# Antibody substitutions against an HTH iclR-type domain-containing protein

The target is an HTH iclR-type domain-containing protein: MATKSLFIEFMGDSPTVRVLDFLMSERDLDFSITDMARNSGIGRATLYRIWDALVRNGIIVPTRVIGKAKLYKLNKGNKKIKKLIELDDALILEDLRKRSRKLKVAAQQ

The starting antibody Fv has a heavy chain (HC) and a light chain (LC), each numbered sequentially: VH: QVQLVQSGAEVKKPGASVKVSCKAFGYTFTRDFIHWVRQAPGQGLEWVGWIMTWRRLTNYAQKFQGRVTMTRDTSISTAYMELSRLRSDDTAVYYCARTPLDIMAPDIWGQGTMVTVSS VL: DIQMTQSPSSVSASVGDRVTIACRASESSDDILNWYQQRPGKAPQLLIYAESNLHSGVPSRFSGSGSGTDFTLTINSLQPEDFATYYCQQNDVDFSTFGGGTKLEIK

The predicted pose of the binder on its target:
Amino acid sequence: MATKSLFIEFMGDSPTVRVLDFLMSERDLDFSITDMARNSGIGRATLYRIWDALVRNGIIVPTRVIGKAKLYKLNKGNKKIKKLIELDDALILEDLRKRSRKLKVAAQQ
Amino acid sequence: QVQLVQSGAEVKKPGASVKVSCKAFGYTFTRDFIHWVRQAPGQGLEWVGWIMTWRRLTNYAQKFQGRVTMTRDTSISTAYMELSRLRSDDTAVYYCARTPLDIMAPDIWGQGTMVTVSS
Amino acid sequence: DIQMTQSPSSVSASVGDRVTIACRASESSDDILNWYQQRPGKAPQLLIYAESNLHSGVPSRFSGSGSGTDFTLTINSLQPEDFATYYCQQNDVDFSTFGGGTKLEIK
């Protein structure tokens, strides 16, 4: 409940932002296109529509092939992606500091 | 019923690595932090770092930067701490502890894992 | 980094006594201050969170107070099970620090 994505709230709710949000939550893991769409909460057709932009902008990179499935992960080597991860971290830490302050104020009453 | 169960004691040589596991039972693992705290024999408590369970965000004490890695696997409700380039002064009991967001304090602690580093 | 200084490092007391343990931060902050009890051979247990809030199941003879840089844990009417080591912890989102501990021994 307090775990709703702050990144989506901040950036706005779009298919691209949903994919970024999912991949940043699992930064070290790779996924098939099917799993990526499902876990991002978007349709496969929608993911295919934005796919070329995701690859072109260096957001995702291929990792391995299992059977016929190609797997992809967040491109953490991309400087733009590093900045987005830093923003995501800052949003989370700011929220945690707000929670801390509220707890301390409540204790004083 | 709520508990954290850690992996067993380890004996390591200097230069090696150790990976300690911490499995959660009886609560929703993906809503809290896991803190790691160590205690050398006869000494006080020393904070190593924390990992957020729902986002893989970590924060490490400066002393351990570059040597510690904290991870988690939500599918089995387990957190891990790996400490590399071990030396004799890393000998300690390593505790994991959950830290709920609503109290911001480690409230449930694992039983501890003794890591002994000897030449 | 904030340093936490606990005093005294040890104290001898009798059952029924009132004991006060102090914890001082090297600088003031908005961080949460917690207190723990550790019995020999056992993991620490949370007593007090956010300076003065009693954790569930902790007897009312324990209380915490303080603000800024100076914090205290008070045990009223000491019981046999209270002989243990006590730690304060300043818990910041960015960094956490424990005091050096206070060993409470039976006189």

All structures and binding effects here are computed, and only experiments could confirm them.

## The HC loops

HC Arg56, in CDR-H2, forms a salt bridge with target Asp28. What does HC R56P do?

Computed binding goes up, and R56P joins the parent sequence, on which the next design is built. Proline rests against target Ser25 and Arg27. Elsewhere, HC Leu101 reaches target Arg99, HC Trp50 loses target Leu93, and HC Arg55 comes near the like-charged target Arg27. A snug ring and a stiffer loop may outweigh the lost salt bridge.

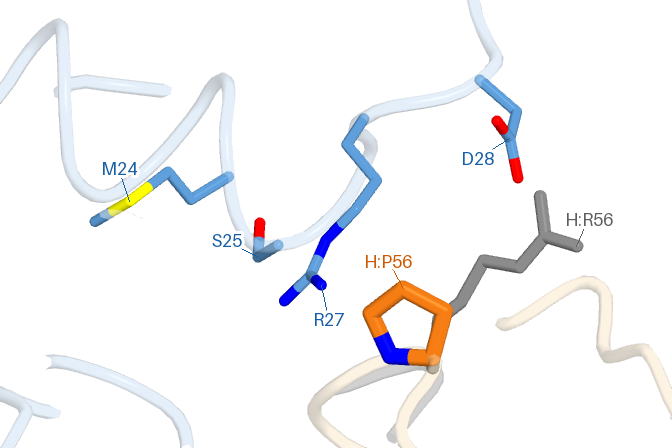
HC R56P is shown with the old side chain gray, the new one orange, and target Ser25, Arg27 and Asp28 blue. Only one of the repeated predictions is pictured each time, with dashes for its possible hydrogen bonds; some don't hold up in repeat predictions, and the text doesn't count them.

HC Met104, in CDR-H3, lies against target Leu103. How does HC M104G fare?

The design is predicted to bind more weakly, so methionine stays. Glycine hardly reaches Leu103, and contacts from HC Leu101 and LC Ala50 disappear, although HC Thr74 gains a hydrogen bond to target Glu26. Removing the side chain probably uncovers a hydrophobic patch on the target helix.

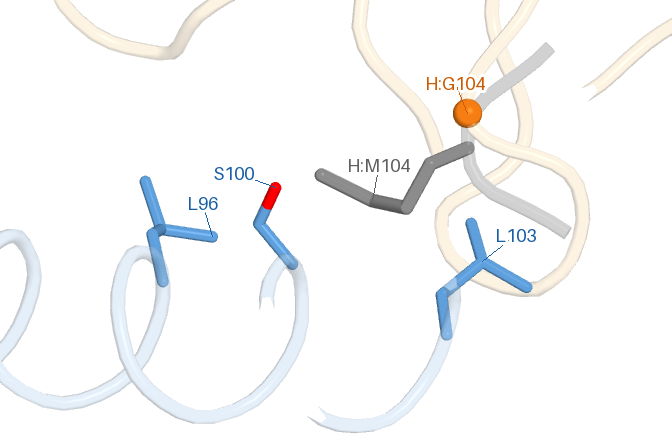
HC M104G is shown with target Leu96, Ser100 and Leu103.

Next door, HC Ile103 only grazes target Leu103. What follows from HC I103M?

Computed binding is about the same, and isoleucine is kept. Methionine also just brushes Leu103, suggesting a peripheral position. The hydrogen bond from HC Thr74 to target Glu26 appears here too, without evident benefit.

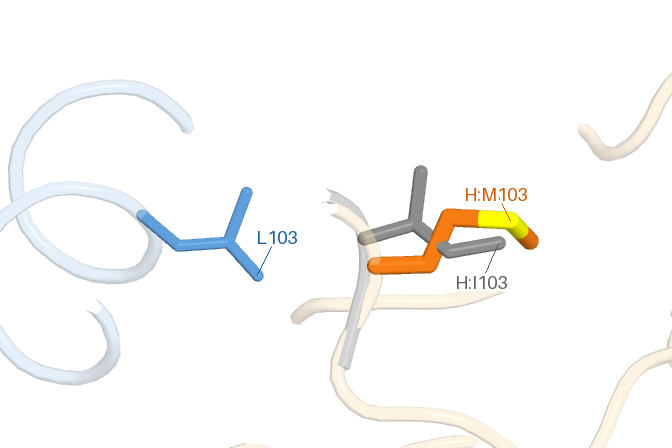
HC I103M is shown beside target Leu103.

HC Arg55, in CDR-H2, forms salt bridges with target Asp21 and Asp88, leans on Ser25 and Ile92, and sits near Arg27. What happens with HC R55Q?

The result is a predicted loss, and arginine remains. Glutamine still meets Ser25 and Ile92 and hydrogen-bonds to Asp88, but the salt bridges vanish, as does the contact of HC Leu101 with target Arg99. A neutral amide is likely a poorer partner for these aspartates.

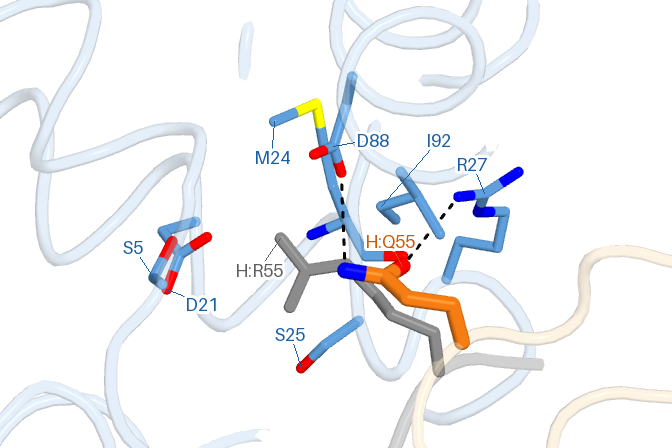
HC R55Q is shown with target Asp21, Ser25, Asp88 and Ile92.

How does HC R55H, which replaces the same salt-bridging arginine with a small polar ring, compare with the parent sequence?

It is expected to reduce affinity and is dropped. Histidine touches target Ser25 and Ile92 and hydrogen-bonds to Arg27 and Asp88, while HC Leu101 again loses target Arg99. Shorter and mostly uncharged, histidine apparently cannot span the target's Asp21 and Asp88.

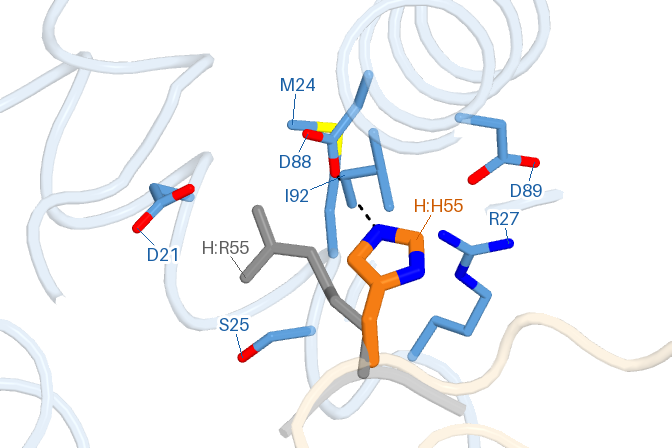
HC R55H is shown with target Asp21, Arg27, Asp88 and Ile92.

## CDR-L1 and CDR-H2

In CDR-L1, LC Asp31 hydrogen-bonds through its backbone to target Lys104, and LC Ile32 contacts target Leu103 and Lys104. What comes of combining LC D31G and I32L?

This design is predicted to bind more tightly, and both substitutions enter the parent sequence. Glycine keeps the backbone bond, while leucine holds isoleucine's contacts and adds target Ser100. HC Thr74 bonds to target Glu26, and LC Ala50 slips off target Leu103. Leucine may fit the helix better, or glycine may relax the loop, but their effects cannot be separated.

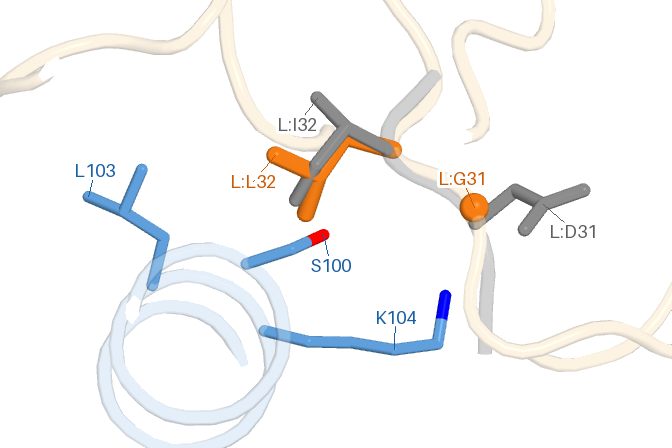
LC D31G and I32L are shown with target Ser100, Leu103 and Lys104.

HC Arg55 still pairs with target Asp21 and Asp88. What is the effect of HC R55Y?

Computed binding goes down, so the parent sequence stands. Tyrosine lies against target Ser25, Asp88, Asp89 and Ile92 and hydrogen-bonds to Arg27, Asp88 and Asp89, while HC Met104 gains target Ser100. As with glutamine and histidine, hydrogen bonds seem unable to replace a long, positively charged side chain.

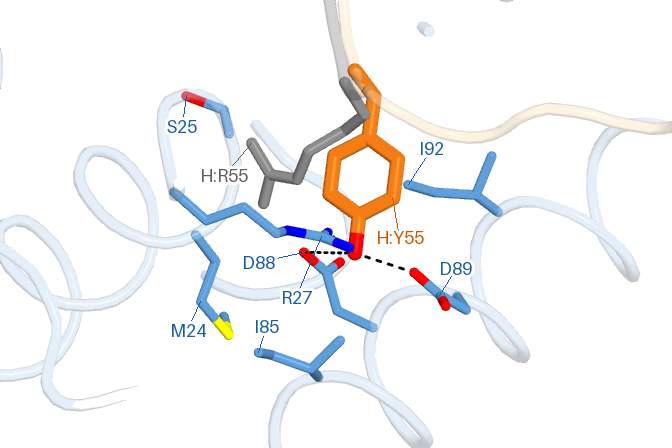
HC R55Y is shown with target Ser25, Arg27, Asp88, Asp89 and Ile92.

HC Met52, also in CDR-H2, sits against target Ile92 and Leu96. How does HC M52V turn out?

It brings a predicted gain and is carried forward. Valine only skims Leu96, which now meets HC Met104 in place of HC Phe33. The contacts do not readily explain the gain, though a smaller side chain might let its neighbors settle.

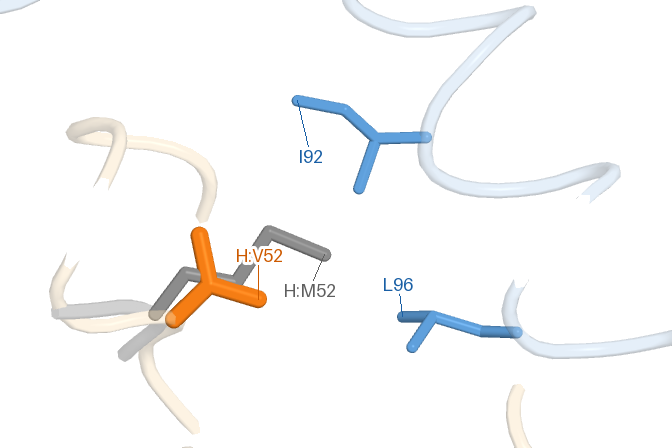
HC M52V is shown with target Ile92 and Leu96.

## CDR-H1 and the LC loops

HC Arg31, in CDR-H1, makes glancing contact with target Met1. What does the charge reversal HC R31E do?

Predicted affinity holds steady, and the substitution is not retained. Glutamate has no lasting target contact, so charge probably matters little here.

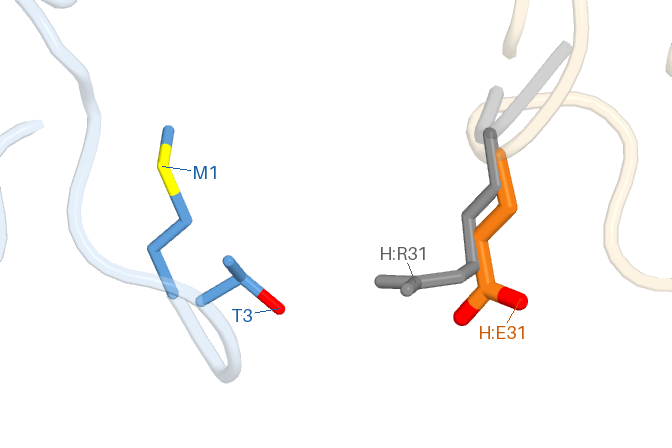
HC R31E is shown with target Met1 and Thr3.

LC Asp94, in CDR-L3, forms a salt bridge with target Arg97. What happens when LC D94E lengthens it?

The design is expected to bind about as well, and aspartate stays. Glutamate makes the same salt bridge, perhaps because the flexible arginine accommodates either length.

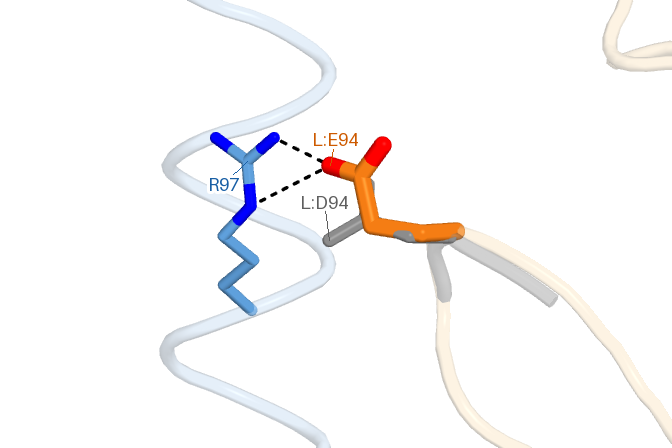
LC D94E is shown beside target Arg97.

LC Gly31 uses its backbone to bond with target Lys104. How does LC G31A fare?

Computed binding is essentially unchanged, so glycine is kept. Alanine preserves the hydrogen bond, suggesting that glycine's special flexibility is unnecessary.

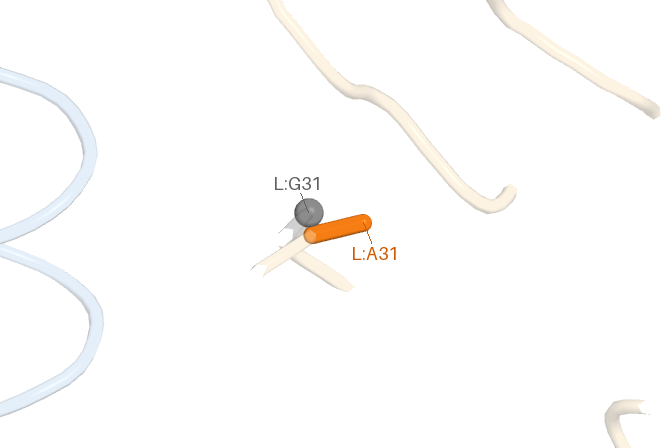
LC G31A is shown with no target residue close enough to draw.

What if LC G31Y replaces that backbone-bonded glycine with a bulky aromatic residue?

There is no clear predicted gain or loss, and glycine remains. The backbone bond to target Lys104 persists, and the ring adds no contact, so it likely points away from the target.

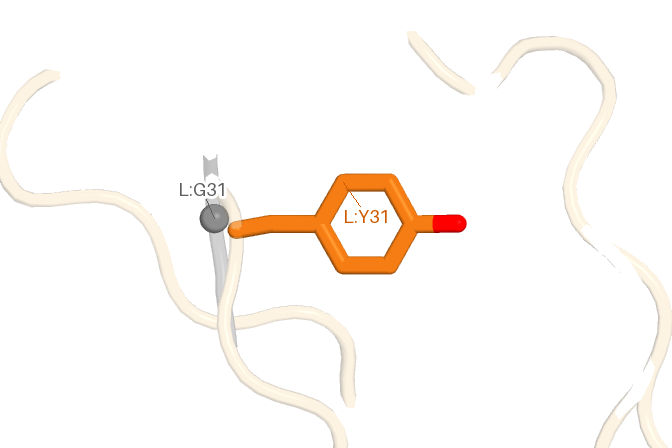
LC G31Y is shown with no target residue within drawing distance.

LC Glu51, in CDR-L2, forms a salt bridge with target Lys104. What does shortening it through LC E51D do?

Expected affinity stays level, leaving the parent sequence as it is. Aspartate keeps the bridge and nestles against target Lys104 and Ala107, contacts that seem to add little.

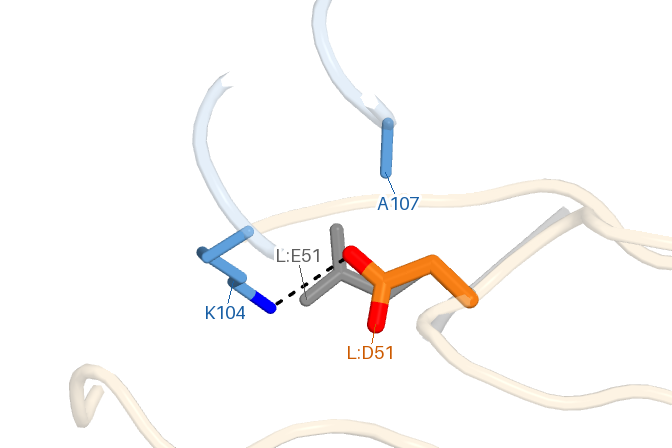
LC E51D is shown with target Lys104 and Ala107.

While LC Glu51 pairs with target Lys104, nearby LC Asn53 lightly brushes target Ala107. What results from LC E51R with N53R?

Computed binding scarcely moves, and neither substitution is adopted. The salt bridge is lost, but LC Arg51 hydrogen-bonds to the backbone of target Ala107, and LC Arg53 bonds to that of target Ala106 while touching Ala107. LC Ser29 gains a backbone bond to target Lys104, LC Ala50 regains target Leu103, and HC Met104 loses target Leu96. The new contacts may offset the losses, or the bridge may contribute little.

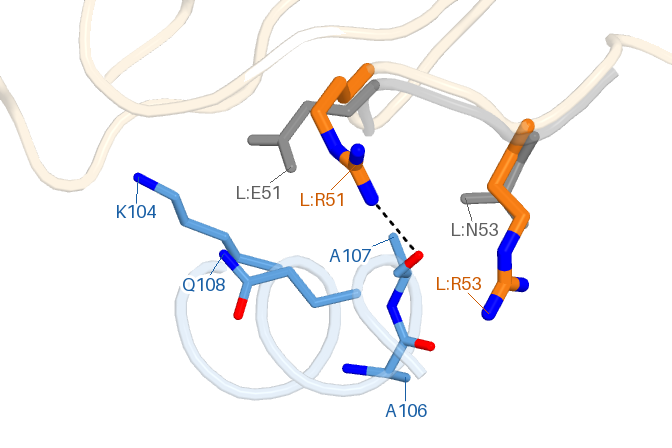
LC E51R and N53R are shown with target Lys104, Ala106 and Ala107.

LC Ala50, in the same loop, is just within reach of target Leu103 and Ala107. How does LC A50L compare?

It is predicted to bind much like the parent sequence, which keeps alanine. Leucine presses on Leu103, HC Phe33 and Leu101 meet target Leu96, and LC Asp30 meets target Arg101. However, HC Met104 loses target Leu96 and LC Leu32 loses target Ser100, so the added bulk seems mainly to redistribute contacts.

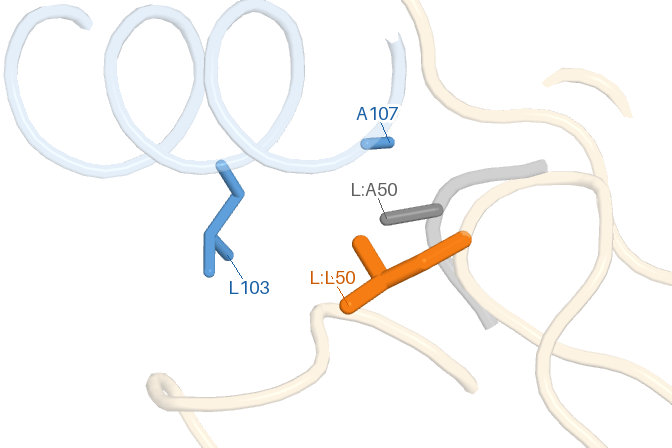
LC A50L is shown with target Leu103 and Ala107.

LC Asn91, in CDR-L3, has no consistent contact with the target. What does LC N91S do?

Predicted affinity is similar, and asparagine stays. Serine does not engage the target either, which probably explains the indifference.

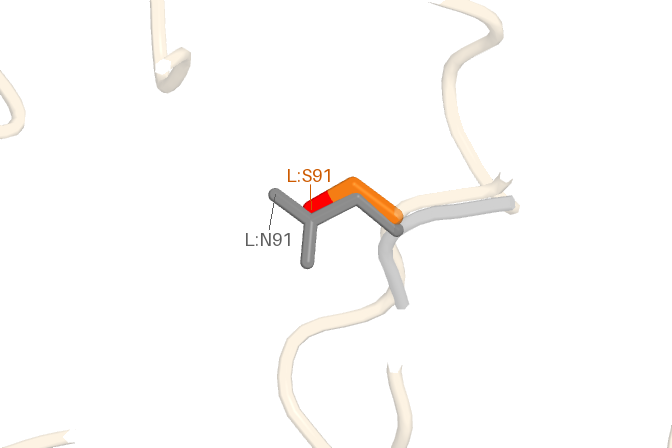
LC N91S is shown with no target residue near enough to include.

## The whole interface

The best design carries HC M52V and R56P with LC D31G and I32L, and is expected to be a far stronger binder than the start, with a confidently modelled interface.

Its sequence is: VH: QVQLVQSGAEVKKPGASVKVSCKAFGYTFTRDFIHWVRQAPGQGLEWVGWIVTWRPLTNYAQKFQGRVTMTRDTSISTAYMELSRLRSDDTAVYYCARTPLDIMAPDIWGQGTMVTVSS VL: DIQMTQSPSSVSASVGDRVTIACRASESSDGLLNWYQQRPGKAPQLLIYAESNLHSGVPSRFSGSGSGTDFTLTINSLQPEDFATYYCQQNDVDFSTFGGGTKLEIK

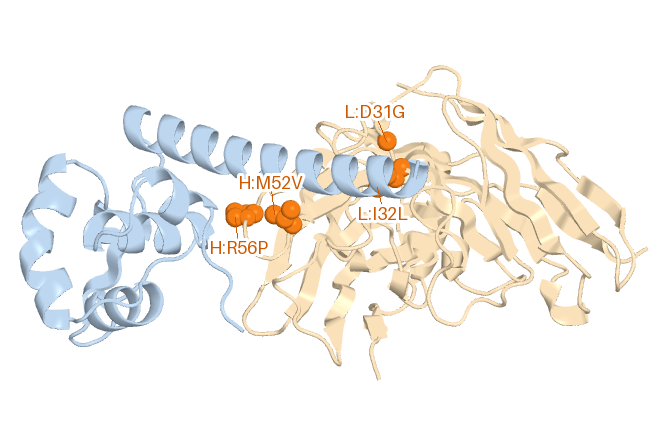
The final complex shows the target in pale blue and the binder in pale orange, with side chains that differ from the start as orange spheres.

The predictions favor a long, positive side chain at HC 55, facing target Asp21 and Asp88, and a sizable hydrophobic one at HC 104, covering target Leu96, Ser100 and Leu103. They also favor proline at HC 56, compact valine at HC 52, and leucine at LC 32, though that leucine is only introduced together with LC D31G.

In the final model, HC Trp50, HC Leu57 and LC Val93 cover the target's hydrophobic stripe of Ile92, Leu93 and Leu96, while HC Arg72 and LC Asp30 pair with target Glu26 and Arg101, respectively. None of these positions is varied, so their importance is inferred from contacts alone.

Either acidic residue at LC 94 suits target Arg97. LC 31 works through its backbone and accepts small or large side chains, and CDR-L2 tolerates every substitution tried. The predictions argue against trading HC Arg55 for a neutral hydrogen-bonding residue or stripping HC Met104 down to glycine.